Side-chain changes in a minibinder against a Pseudomonas DUF4124 protein

The target was a DUF4124 domain-containing protein from Pseudomonas.

Target sequence: MRHWWLLLILLPLLATAEIYRWTDAKGTLHYGERPPAGAQKVDVRPQVIERDAATQAREERTERFFGARREEQAKTAVEAQQKQSSRNERCRALRSNLGTLNSGRKLYYRDDKGERVFYSDEQLSTARRKIDARLAADCA

Starting binder sequence: VSDLVDRYRRRIAAENPDGSEPPLPVPPDAGADEFIAALQFYQALRRGDDREAERALRRLLAFR

Here is the predicted structure of the unmutated complex.
Amino acid sequence: MRHWWLLLILLPLLATAEIYRWTDAKGTLHYGERPPAGAQKVDVRPQVIERDAATQAREERTERFFGARREEQAKTAVEAQQKQSSRNERCRALRSNLGTLNSGRKLYYRDDKGERVFYSDEQLSTARRKIDARLAADCA
Amino acid sequence: VSDLVDRYRRRIAAENPDGSEPPLPVPPDAGADEFIAALQFYQALRRGDDREAERALRRLLAFR
């Protein structure tokens, strides 16, 4: 007679004892039905360290929040460095322009006939004032 | 990037065969801001700084 499935029904009954887990005063881990008096009971459920779905969802939301914040901070830092580098280039160019105007160089353009026409002292002075104002505003 | 600046350098060399300083690329009635951009272009050309020369040329083109 093939009644082996009856043995499968009986198998759950063999696992009915509640087992207490405790650590004695020497730090030795014990398993048993009853801890000795004064033993500290450690409630370690058989490592269902699995968190419930609500706890996992909260942890995932927190991780996404801080991850997104780190990415935004990194993007902002890159943007700030690019802005600083661009400003430094503009300021260097303005200081170089001022040096040319102060060097005593005779600046000119060529007219429609190809002849040299030199800029007036008034035009050069206006350009110096404009450069000085930009340096004070953007580069101070 | 370099094609516009290179063409301009060749034009300047042709217009100034004696090696004189290049002209500014703006008329004397240009506003101070355009003149400043022209100075930036002029100096970048003199330094051989093609990247700055192109940026300055783009600023000059925006005035026109």

All structures and binding outcomes described here were predicted by computation, and none was measured.

When introduced into the binder, L24→K and F35→Y were predicted to impair binding. Loop residue L24 had lain against the target's L107 and Y119, and F35, in the second helix, against target Y119, L124 and A127. The variant could not be placed reliably on the target. Both changes added polarity at largely nonpolar contacts, a possible cause, and the starting design remained the parent sequence.

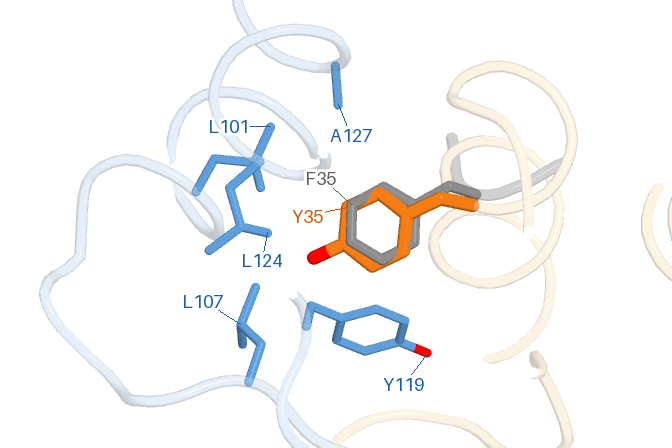
F35→Y is shown with the old side chain in gray, the new one in orange, and target residues including Y119, L124 and A127 in blue. The close-ups each come from a single predicted structure, whose polar contacts are dashed; the description keeps to bonds found in a majority of the models.

The variant with Q40→R and Q43→E, both in the second helix, was set against the parent sequence, and its predicted binding was superior. R40 still rested on target A93 and reached target E89 to form a salt bridge. E43 kept the glutamine's hydrogen bonds to target S96 and T100. The new charge pair was the likelier source of the gain, and both changes were carried forward.

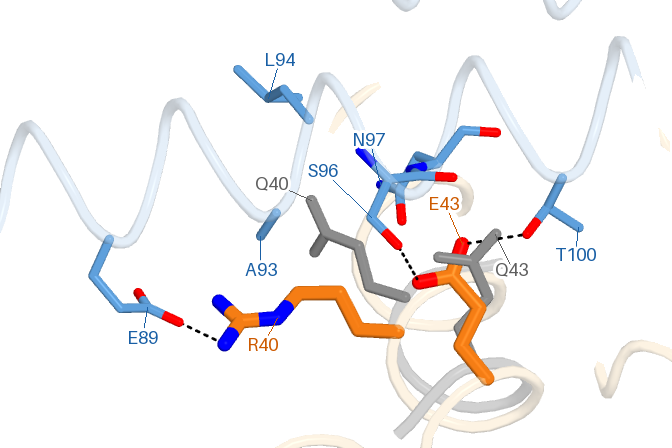
Q40→R and Q43→E are shown with target E89, A93, S96, N97 and T100.

The complex carrying D33→F and E43→P was predicted to bind far less tightly than the parent sequence, and no dependable pose emerged. Phenylalanine could not reproduce the salt bridge from D33 to target R134. Proline could not supply the side-chain hydrogen bonds of E43 and, lacking a backbone NH, may also have distorted the second helix.

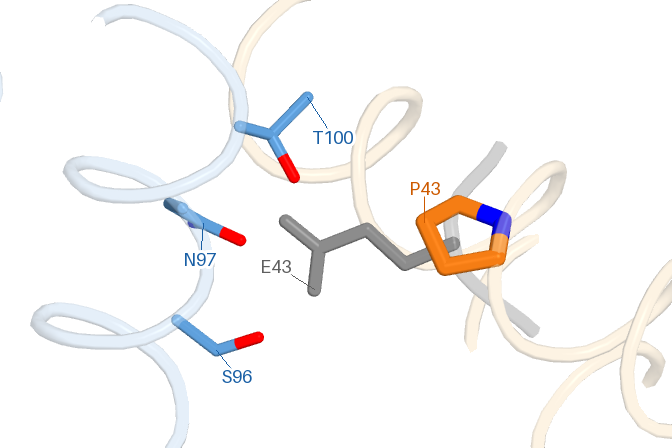
E43→P is shown on the parent's pose with target S96, N97 and T100.

In terms of predicted binding, P23→V with E43→Y was a step backward. In the loop, valine touched target Y108 but lost the proline's contact with Y109. Tyrosine leaned on target T100 without making the glutamate's hydrogen bonds. The binder shifted, perhaps to accommodate the ring, and its N16 lost hydrogen bonds to target Y108, R110 and R116.

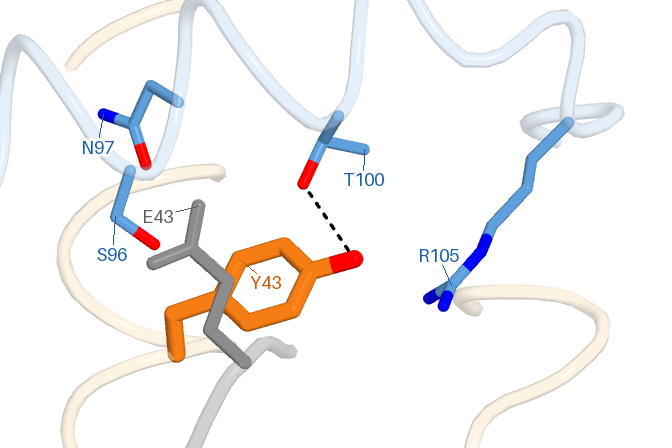
E43→Y is shown with target S96, N97, T100 and R105.

The changes P22→I and E43→A were made next, and the computed outcome was an improvement. Loop residue P22 had only grazed target Y108, whereas isoleucine packed against target T100, R105 and L107 and made backbone hydrogen bonds with K106 and Y108. Replacing proline freed a backbone NH, which probably helped the loop pair with the target. A43 made no lasting contact, so the hydrogen bonds at that position appeared dispensable. This variant became the parent sequence.

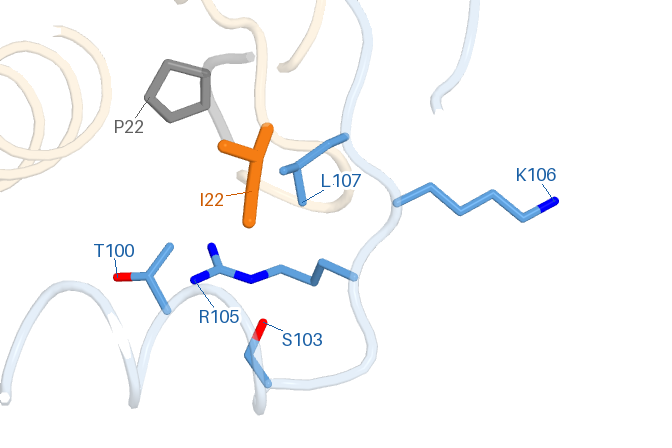
P22→I is shown with target T100, R105, K106 and L107, the old binder overlaid on the new pose.

With D29→Y and F35→D, predicted affinity fell steeply, and the variant found no reliable position on the target. Loop residue D29 had hardly touched the target, but F35 had nestled among target L101, L107, Y119, A127 and I131. The cost of burying a carboxylate in that hydrophobic patch was the most plausible explanation.

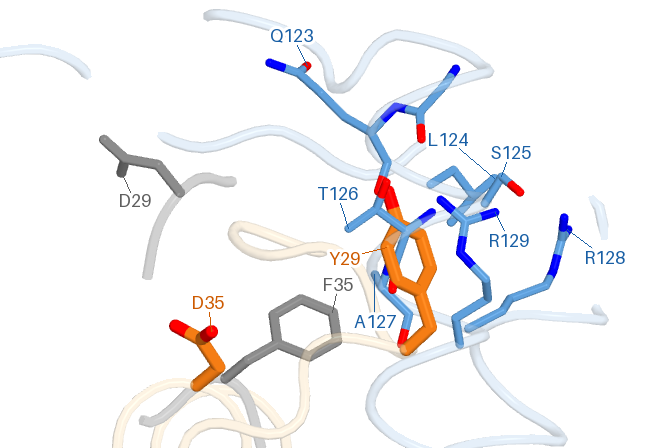
F35→D and D29→Y are shown on the parent's pose with target residues E122 to R129.

Introducing A32→Q and R40→W into the second helix weakened predicted binding. Glutamine lay against target T126, where alanine had contacted K130. Tryptophan covered target R90 and A93 but gave up the salt bridge to E89, suggesting that added aromatic surface was a poor substitute for the charge.

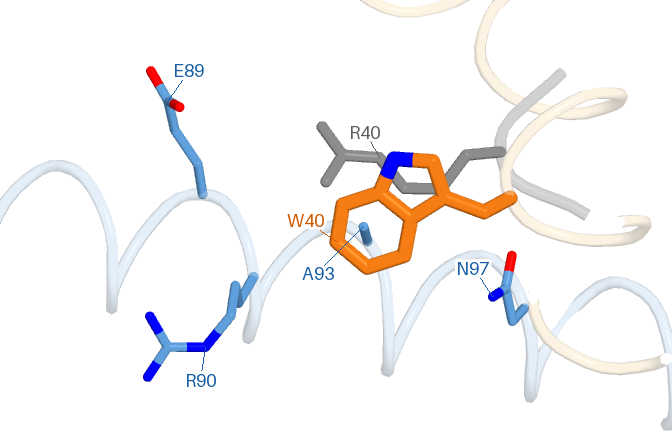
R40→W is shown with target E89, R90, A93 and N97.

The variant with L24→I and I36→V was compared with the parent sequence and computed to be inferior. I24 preserved the contact with target L107 and the backbone pairing with Y108. In the second helix, I36 had reached target L94, I131 and R134, while valine, one carbon smaller, reached only L94. This thinner packing was the more evident defect.

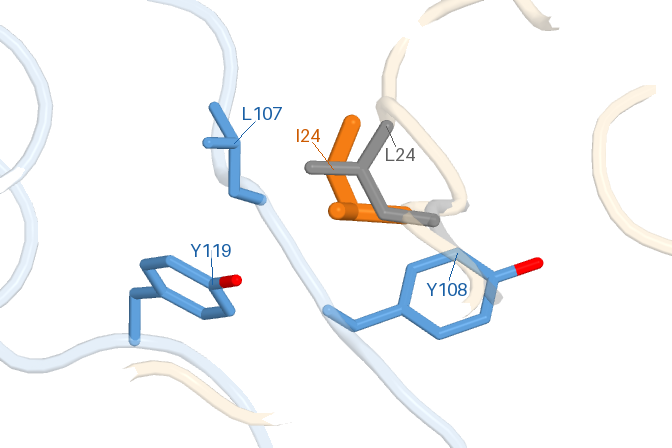
L24→I is shown with target L107, Y108 and Y119.

The complex bearing E15→A and R40→I was expected to bind less tightly than the parent sequence. E15, in the first helix, had made a hydrogen bond to target Y108 and a salt bridge to R110, and alanine scarcely reached either. I40 only brushed target A93 and N97 and could not pair with E89. Either lost salt bridge might have contributed.

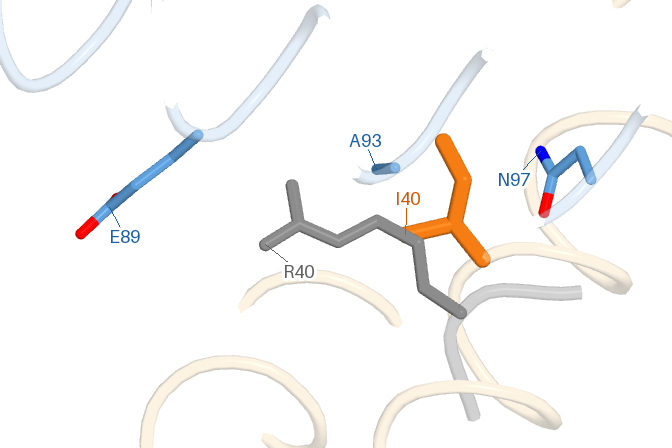
R40→I is shown with target E89, A93 and N97.

For predicted binding, L24→D with R40→Q was a large setback. Aspartate retained the leucine's contacts and even added a hydrogen bond to target Y119, but it put a charge beside hydrophobic L107. Glutamine stayed on target A93 without the bridge to E89. Since the starting design had also carried Q40, the cost of stripping water from D24 may have explained the size of the decline.

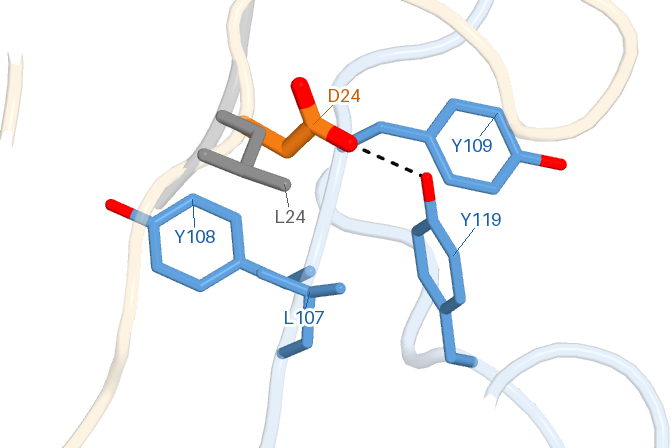
L24→D is shown with target L107, Y108, Y109 and Y119.

Two loop changes, P28→M and D29→N, were then made, and the computed outcome was essentially unchanged. Methionine lay on target Y109 and Y119 as proline had, suggesting that these rings accepted different nonpolar partners. Residue 29 went from a glancing contact with target K130 to no steady one. The parent sequence was retained.

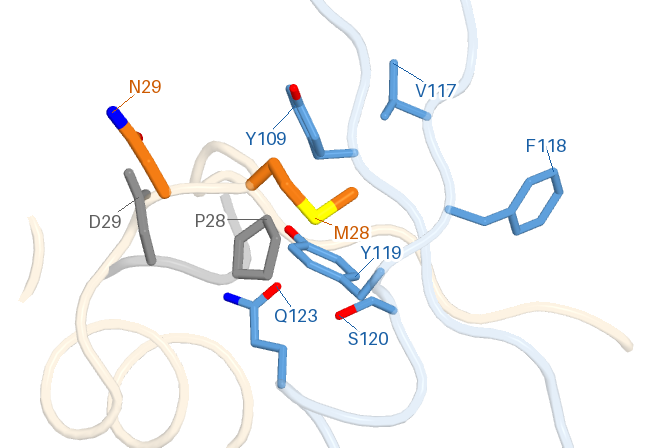
P28→M and D29→N are shown with target Y109, V117, Y119 and Q123.

With E15→V and D29→E, predicted affinity stayed about level, and neither change was kept. Valine lost the polar bonds to target Y108 and R110 but packed against the latter, while E29 did not engage the target. The salt bridge from position 15 thus seemed replaceable, which pointed to R40→I as the likelier liability in the earlier E15→A variant.

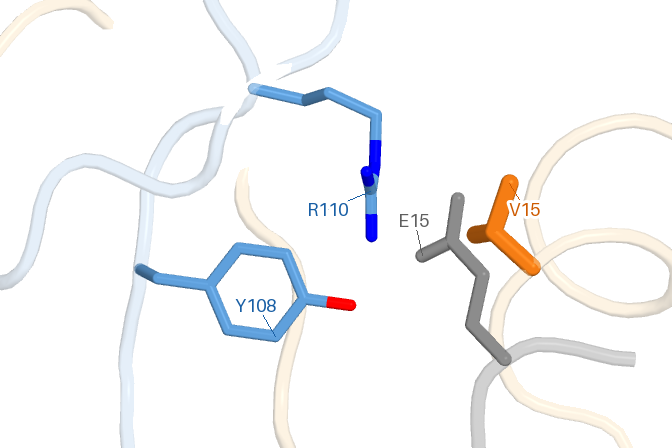
E15→V is shown with target Y108 and R110.

When introduced together, E21→F and F35→Y had little effect on predicted binding and were not adopted. In the loop, F21 traded a salt bridge with target R116 for broad packing on K106, Y108, R116 and F118. Y35 kept target Y119 and A127 and gained K130, but left L101, L107 and I131. A gain may have offset a loss, or tyrosine may have been tolerated, which would implicate L24→K in the first variant.

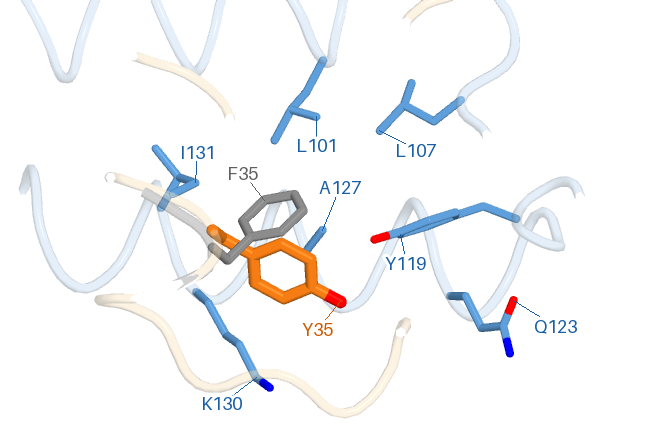
F35→Y is shown with target L101, L107, Y119, A127, K130 and I131.

The E21→A and E52→K variant, set against the parent sequence, was inferior in predicted binding. Lysine removed a like-charge approach between the binder's third helix and target E89 but formed no steady contact. Alanine still touched target Y108, yet lost both F118 and the bridge to R116. Unlike phenylalanine, it offered nothing in exchange, which probably accounted for the decline.

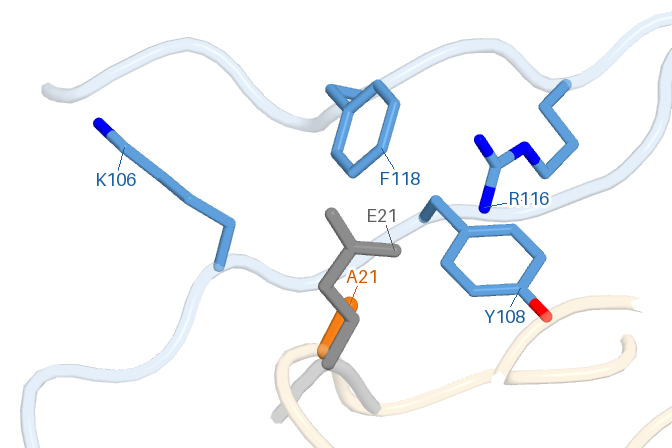
E21→A is shown with target K106, Y108, R116 and F118.

The complex with P28→Y and F35→L was predicted to bind more tightly than the parent sequence. Y28 lay against target Y109 and made a backbone hydrogen bond to Q123. L35 contacted target Y119 and Q123, a narrower footprint than that of phenylalanine, while binder L24 and V26 settled onto Y119. Repacking around this tyrosine may have helped, although the contacts did not clearly explain the gain. Both changes were carried forward.

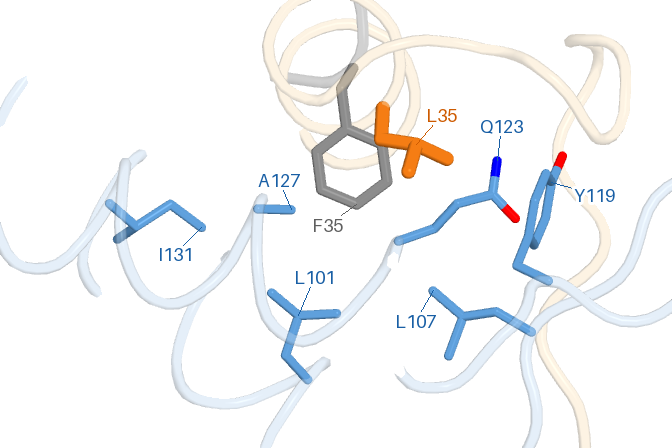
F35→L is shown with target L107, Y119, Q123 and neighboring residues.

In terms of computed binding, L24→M with R40→E was a step back. Methionine kept the backbone pairing and extended its packing from target Y119 to L107 and Y108. R40 had rested on target A93 in this parent, without bridging to E89, whereas glutamate barely reached N97. Lost packing and a negative charge in the vicinity of E89 were plausible causes.

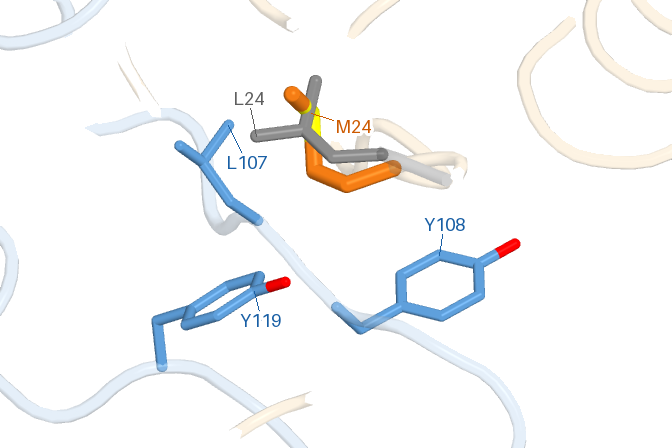
L24→M is shown with target L107, Y108 and Y119.

The best design carried P22→I, P28→Y, F35→L, Q40→R and Q43→A, the last by way of glutamate. It was predicted to bind far better than the starting design, with a confidently modelled interface.

Final binder sequence: VSDLVDRYRRRIAAENPDGSEIPLPVPYDAGADELIAALRFYAALRRGDDREAERALRRLLAFR

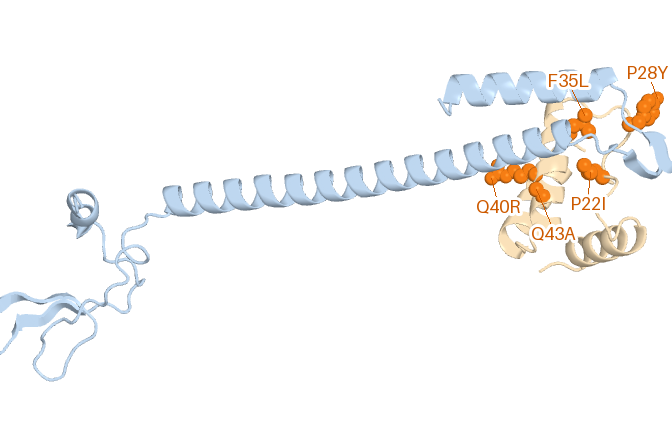
The final complex is shown with the target in pale blue, the binder in pale orange, and side chains that differ from the start as orange spheres.

Because changes came in pairs, the preferences of individual positions remained inferences. The predictions favored a binder loop that paired its backbone with target K106 and Y108, with isoleucine at 22, leucine at 24 and tyrosine at 28 covering the surface around target L107, Y109 and Y119. Position 21 suited either glutamate, to pair with target R116, or a broad aromatic side chain. In the second helix they favored leucine at 35, isoleucine at 36, aspartate at 33 facing target K130 and R134, and arginine at 40 beside target A93, although binder R55 supplied the salt bridge to E89 in the final model. Alanine sufficed at 43, and positions 15 and 29 tolerated some variation. The predictions argued against charge at 24 or 35, smaller side chains at 21 or 36, proline or tyrosine at 43, and replacement of the arginine at 40.